# Design review: a nanobody against a LytR/AlgR family response regulator

A loop aspartate just ahead of a β-strand is the most distinctive feature of this site. It puts a negative charge beside a largely greasy helical surface, so a binder has to satisfy both. The target is a LytR/AlgR family response regulator transcription factor from Saccharicrinis fermentans, and the chain shown may be one domain of it. The binder is a nanobody. Every complex discussed here was modelled, and every binding outcome was computed from those models; nothing was measured.

Target sequence: MNTEKVLLKNETCIKQVRYSDITHISICGDCSTFMLNDTSSFSLSKSLNEISKKLPDYFIRVNRNYIINSEHIQEFRYKSRKITLEGNITFTVSHRNLKLVKDTLSAISFNL

Starting nanobody: EVQLVESGGGLVQAGGSLRLSCVASGITLRDKLLAWYRQPPGNERDWVATIYRDRTVYADSVKGRFTVSRDNAKNTLYLQMNSLEPEDTATYYCWDQSNQIWGQGTLVTVSS

Residues are numbered sequentially along each chain, not by an antibody scheme. The aspartate is target D57. In the starting model, binder L33 (CDR1) and Y52 (CDR2) packed against it, and the side chain of Q97 (CDR3) hydrogen-bonded to its backbone. On the target's helices, binder W95 and W102 covered L100, Y37 met L100 and D103, and T50 and V57 sat against A107. Binder N99 lay against target K53. This design was the first incumbent, and each candidate below made one change to the incumbent of its time.

## Q97R, CDR3

Q97R drew an affinity flag of strongly down in the prediction, so the starting design stayed the incumbent. Q97 had used its side chain to hydrogen-bond to the backbone of target D57. With arginine there, the model settled on no reliable binding arrangement, leaving no new contacts to read. A likely factor is that a bulky, charged side chain replaced a neutral amide.

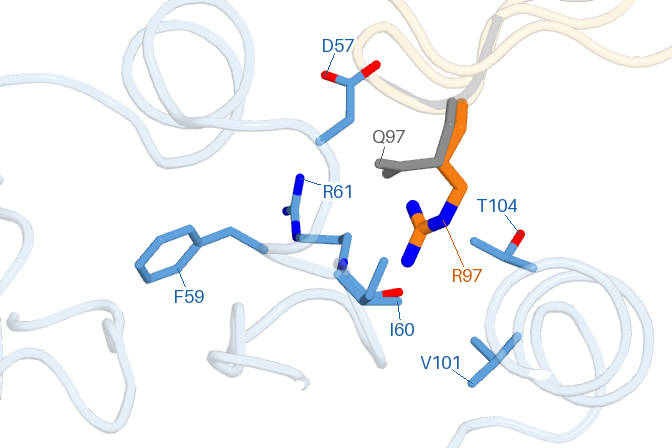
Q97R on the nanobody, laid onto the earlier pose, with the old side chain in gray, the new one in orange and target residues D57, I60 and R61 among those in blue. Here and below, any dashes link polar atoms that lie close in one sampled model; the text follows the consensus of the predictions, so the two can differ.

## K32N, CDR1

Applied to the incumbent, K32N was predicted to disfavor binding by a wide margin, and it was not carried forward. K32 had only grazed target K53 and D57. The asparagine version gave no dependable pose. The change removed a positive charge near D57, which may have mattered, though such slight contacts do not explain so large a drop.

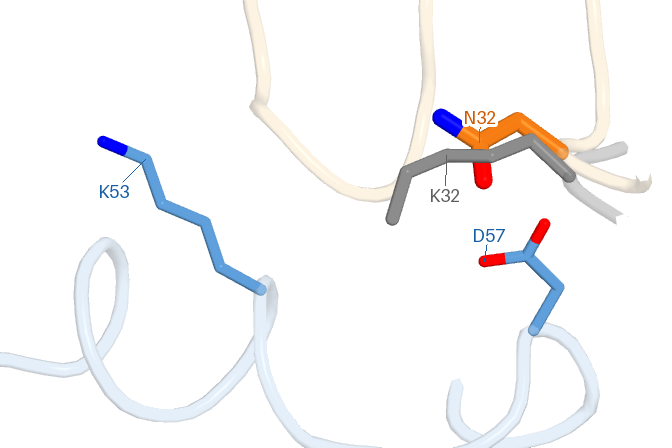
K32N on the nanobody, near target residues K53 and D57.

## W95Y, CDR3

The binder bearing W95Y was expected to stick far worse than the incumbent, which was kept. W95 had packed on target L100, a greasy helix residue. With tyrosine, the modelled interface could not be placed with confidence. Tyrosine is still aromatic but smaller and more polar, so reduced hydrophobic cover over L100 is a reasonable inference.

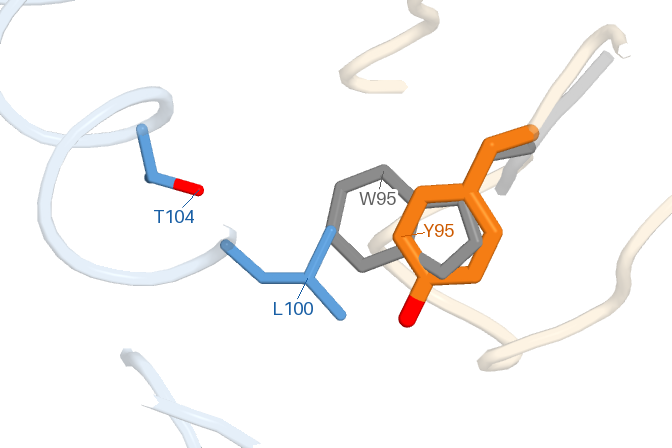
W95Y on the nanobody, near target residues L100 and T104.

## N99D, CDR3

For N99D the computed affinity flag was again strongly down, and the incumbent stood. N99 had packed on target K53. An acid beside a lysine looks attractive on paper, yet no trustworthy pose emerged. Simple charge pairing therefore does not account for the result, and the contacts offer no other explanation.

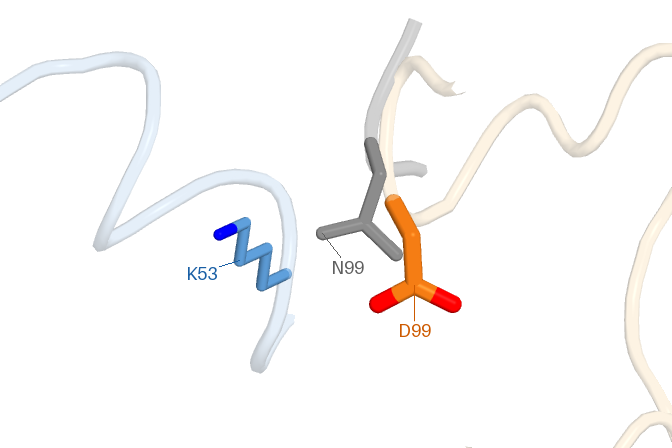
N99D on the nanobody, near target residue K53.

## K32V, CDR1

Applied to the incumbent, K32V was predicted to disfavor binding, by a plain rather than a drastic margin, and it was dropped. The starting contacts were the same light touches on target K53 and D57, and valine too left the pose unresolved. Like asparagine, valine lacks lysine's positive charge, which fits the idea that the charge helps near D57.

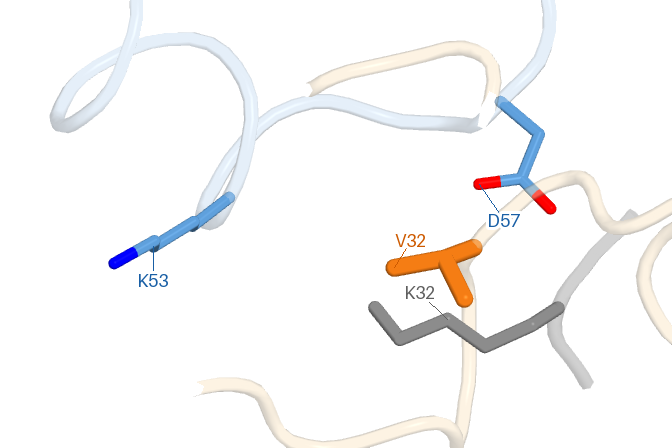
K32V on the nanobody, near target residues K53 and D57.

## R53S, CDR2

The binder bearing R53S was predicted to stick far better than the incumbent, and it became the new incumbent. R53 had held no steady contact with the target. S53 hydrogen-bonded to D57 through both its backbone and its side chain.

The surroundings shifted too. The side chain of K32 now reached the backbone of target K53, that of Y52 reached the backbone of I108, and Q97 packed on I60. In exchange, the earlier hydrogen bonds from L33 and Q97 to D57 were gone. The likely reason for the gain is that a small, polar residue suited this spot beside the aspartate better than a long one.

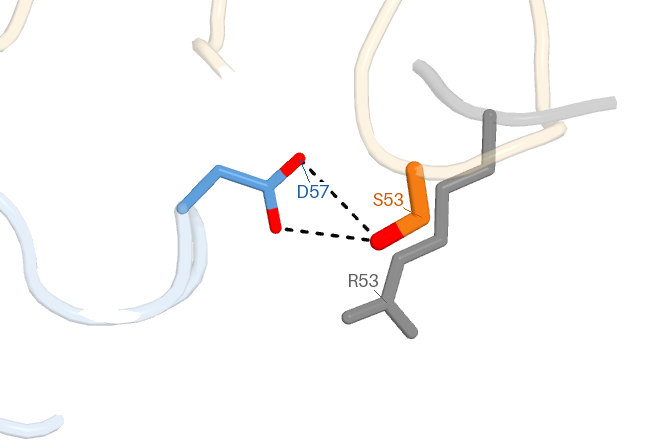
R53S on the nanobody, near target residue D57.

## L33N, CDR1

L33N came back with a predicted affinity flag of strongly down, so the R53S design remained the incumbent. In that design L33 packed on target T104. Asparagine left no pose worth trusting. It keeps neither the greasiness nor the shape of leucine, and either loss could have contributed.

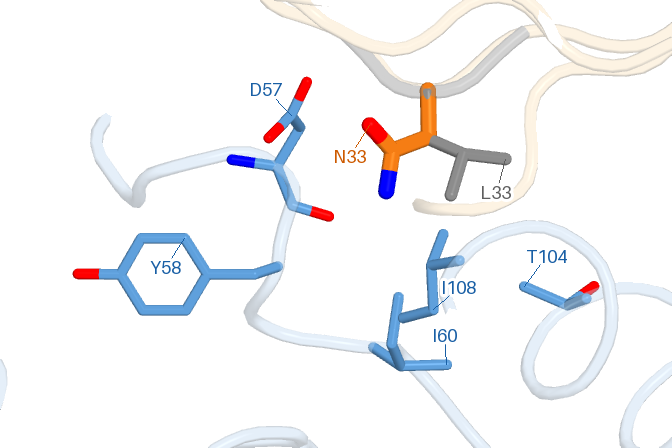
L33N on the nanobody, laid onto the earlier pose, near target residues D57, T104 and I108.

## Q97E, CDR3

Applied to the incumbent, Q97E was predicted to disfavor binding heavily, and it went no further. Since R53S, the Q97 side chain had packed on target I60 and R61 and hydrogen-bonded to the backbone of R61. Glutamate is close to glutamine in size but carries a negative charge, and its pose was not resolved. Having R61 nearby did not rescue it. With arginine also disfavored here, the position seems to prefer a neutral side chain.

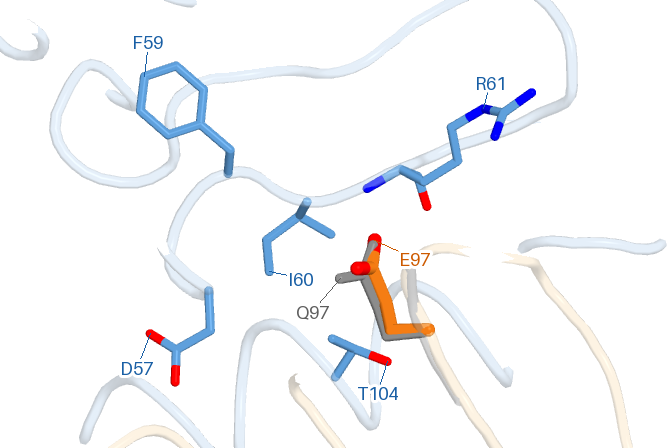
Q97E on the nanobody, laid onto the earlier pose, near target residues D57, I60 and R61.

## D31E, CDR1

The binder bearing D31E was expected to stick about as well as the incumbent, which was retained. D31 made only marginal contact with target D57, and E31 did the same. The change kept the negative charge and added a little length at the edge of the interface, so a flat result is unsurprising.

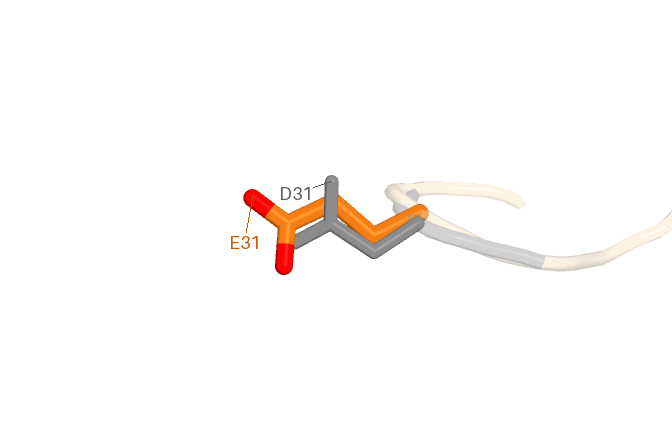
D31E on the nanobody, with no target residue close enough to be drawn.

## L33T, CDR1

L33T was flagged strongly down in predicted affinity, and the incumbent did not change. The contact at stake was again L33 against target T104, and threonine gave no settled pose. Threonine is smaller and more polar than leucine, so weaker hydrophobic packing is a plausible cause.

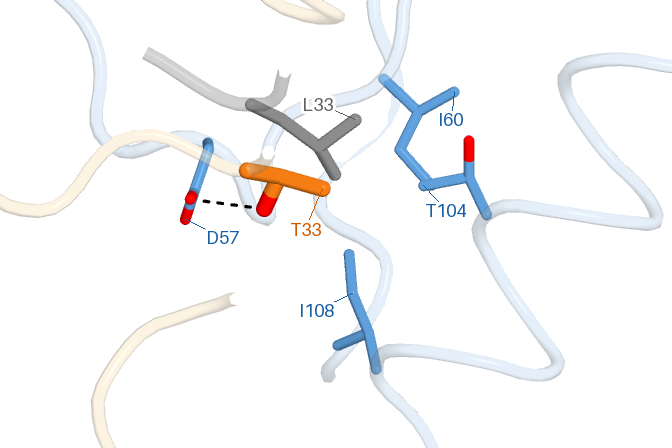
L33T on the nanobody, near target residues D57, I60, T104 and I108.

## T50S, CDR2

Applied to the incumbent, T50S was predicted to disfavor binding by a large margin, and it was set aside. T50 had packed on target A107, a small helix residue. Serine keeps the hydroxyl but lacks threonine's methyl group, and the model no longer found a firm arrangement. Losing that bit of greasy surface may have hurt, although the size of the drop is hard to explain from one methyl.

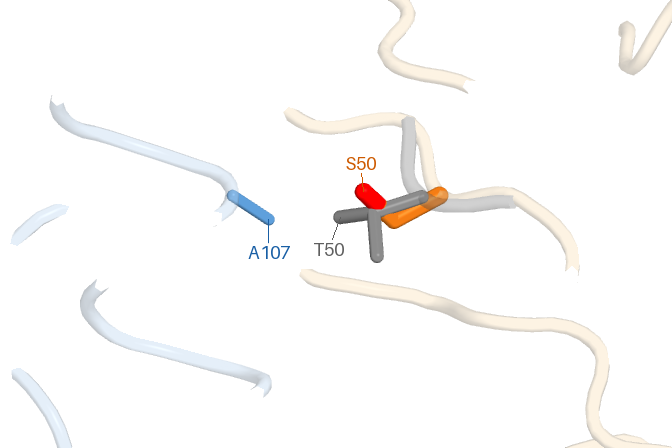
T50S on the nanobody, laid onto the earlier pose, near target residue A107.

## L33I, CDR1

The binder bearing L33I was predicted to stick far worse than the incumbent, which stayed in place. Isoleucine is as greasy as leucine and similar in size, but its branch sits elsewhere, and the pose was again unreliable. Hydrophobicity alone therefore seems insufficient beside target T104; the shape of leucine probably matters as well.

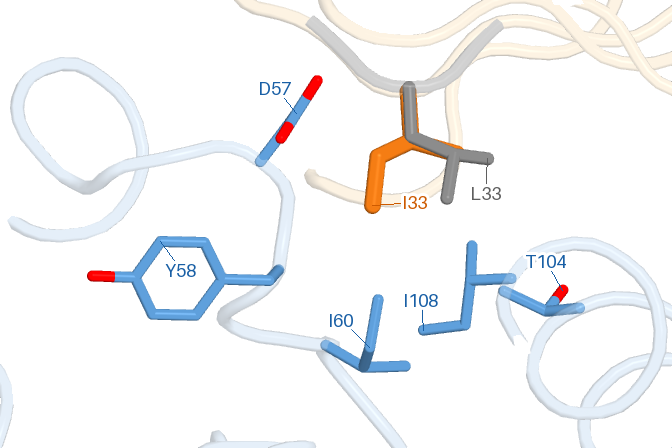
L33I on the nanobody, laid onto the earlier pose, near target residues D57, T104 and I108.

## S98R, CDR3

S98R earned a flat flag for predicted affinity, and the incumbent was kept. S98 had used its backbone to hydrogen-bond to target S52 and R61. R98 instead hydrogen-bonded to S52, packed on D57 and formed a salt bridge with it. The binder also sat differently on the target, so the two interfaces do not compare contact by contact. The new charge pairing may simply have offset what was lost.

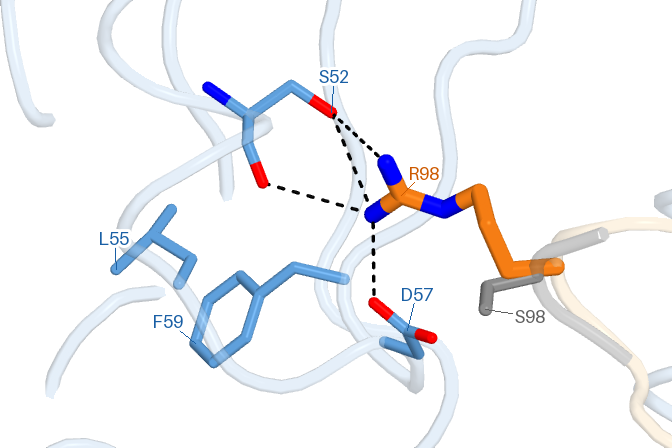
S98R on the nanobody, with the old binder laid onto the new pose, near target residues S52, L55, D57 and F59.

## V57Y, CDR2

Applied to the incumbent, V57Y was predicted to disfavor binding strongly, and it was not adopted. V57 had packed on target A107. Tyrosine is much larger, and no convincing pose came out of the model. Too much bulk against this part of the helix is the simplest inference.

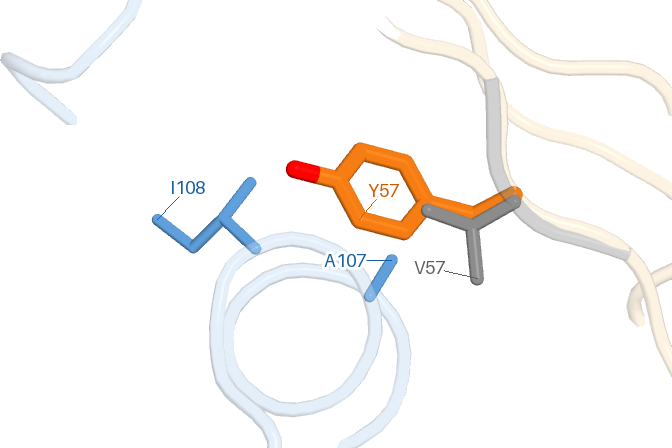
V57Y on the nanobody, laid onto the earlier pose, near target residues A107 and I108.

## S53N, CDR2

The binder bearing S53N was expected to stick far worse than the incumbent, which held. Both hydrogen bonds from S53 to target D57 disappeared, and N53 had no steady contact of its own. K32 and Y52 lost their bonds to the backbones of K53 and I108, and Q97 no longer packed on I60.

L33 regained a backbone hydrogen bond to D57 and packed on I108, while the R55 side chain bonded to the backbone of I108. Those gains evidently did not compensate in the prediction. Asparagine is polar too, so serine's smaller size is the likelier advantage.

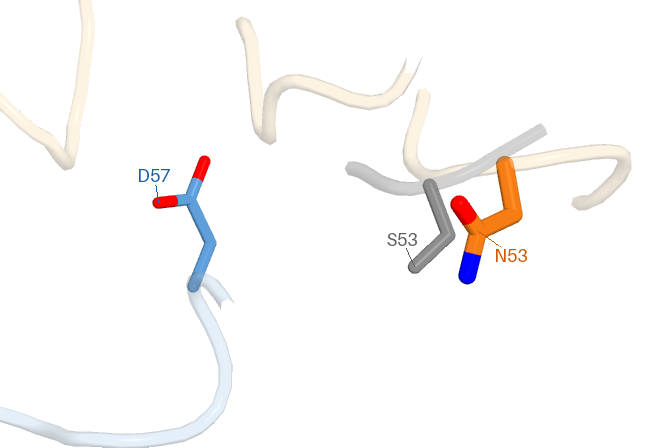
S53N on the nanobody, near target residue D57.

## N99Q, CDR3

N99Q took an affinity flag of up in the prediction, a plain gain, and became the new incumbent. N99 had only brushed target K53. The Q99 side chain hydrogen-bonded to the backbone of N49 and packed on both N49 and K53, while neighboring S98 now packed on S52. The longer side chain, still a neutral amide, probably allowed the extra reach.

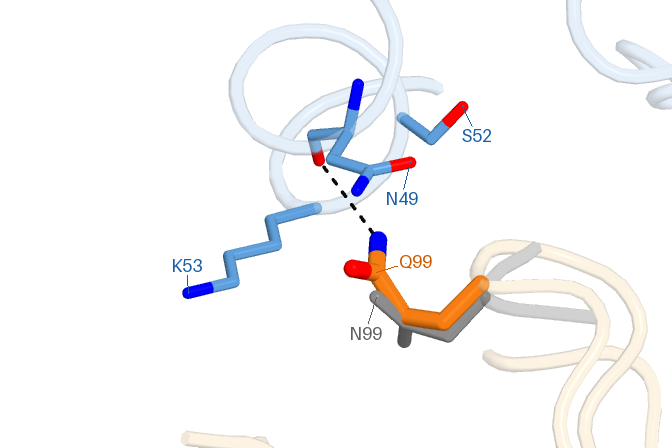
N99Q on the nanobody, near target residues N49, S52 and K53.

## Q99R, CDR3

Applied to the incumbent, Q99R was predicted to disfavor binding by a wide margin, and it was rejected. It put at risk the contacts Q99 had just made with target N49 and K53, and the model gave no stable picture to replace them. A positive charge near K53 would be expected to repel. Because aspartate had also fared badly here, a neutral side chain looks like the safer fit.

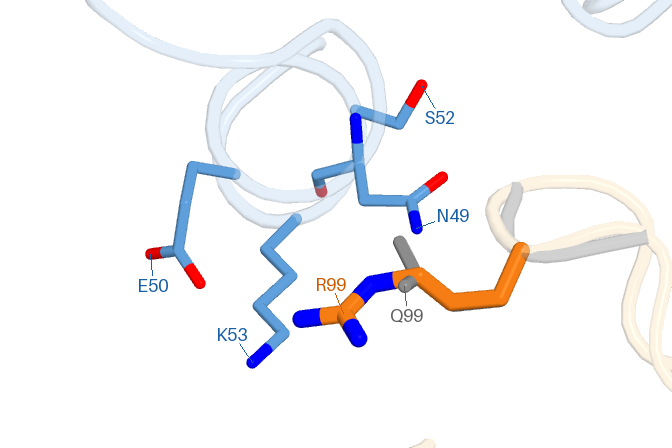
Q99R on the nanobody, laid onto the earlier pose, near target residues N49, E50, S52 and K53.

## Q97N, CDR3

The binder bearing Q97N was predicted to stick better than the incumbent, by a plain margin, and replaced it. N97 kept the side-chain hydrogen bond to the backbone of target R61 and the packing on R61, but gave up the contact with I60. Elsewhere, I27 came to pack on K53, and the R45 backbone hydrogen-bonded to K99. The shorter side chain stayed neutral and polar, which fits the failures of both charged versions.

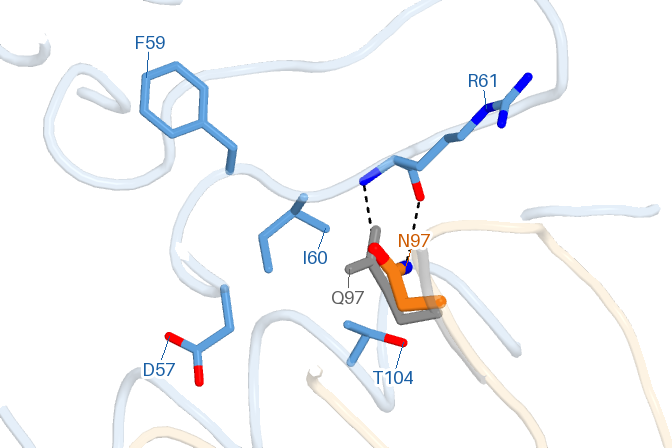
Q97N on the nanobody, near target residues D57, I60 and R61.

The overall best design was therefore the last incumbent, carrying R53S, N99Q and Q97N. It was predicted to bind far better than the starting nanobody, through a confidently modelled interface.

Final nanobody: EVQLVESGGGLVQAGGSLRLSCVASGITLRDKLLAWYRQPPGNERDWVATIYSDRTVYADSVKGRFTVSRDNAKNTLYLQMNSLEPEDTATYYCWDNSQQIWGQGTLVTVSS

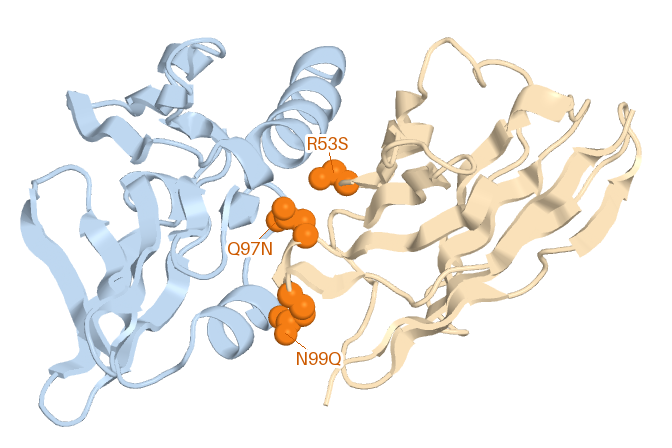
The whole final complex, with the target in pale blue, the nanobody in pale orange and the side chains that differ from the start as orange spheres.

## What this target wants from a binder

Beside target D57, the predictions favored a small, polar residue at binder position 53: serine did far better than arginine or asparagine. Position 32 favored lysine over asparagine and valine, consistent with a useful positive charge near D57 and, in the final model, a side-chain bond to the backbone of K53.

Along the strand and the neighboring helix, CDR3 favored neutral amides. Position 97 did best with asparagine, which held the backbone of R61, and position 99 with glutamine, which reached N49 and K53. Charge of either sign was disfavored at both. Position 98 tolerated arginine, but only with a changed pose.

Against the greasier helices, the predictions favored keeping W95 over L100, L33 beside T104, and T50 and V57 against A107. Every replacement tried there was strongly disfavored, including close relatives such as isoleucine for leucine and serine for threonine. Y37, W47, Y52 and W102 also made contacts in the final model, but none was varied, so their importance remains an inference.

The predictions therefore favor small steps: match side-chain size closely, keep the hydrophobic contacts intact, and avoid adding charge in CDR3 on the strength of a nearby opposite charge alone.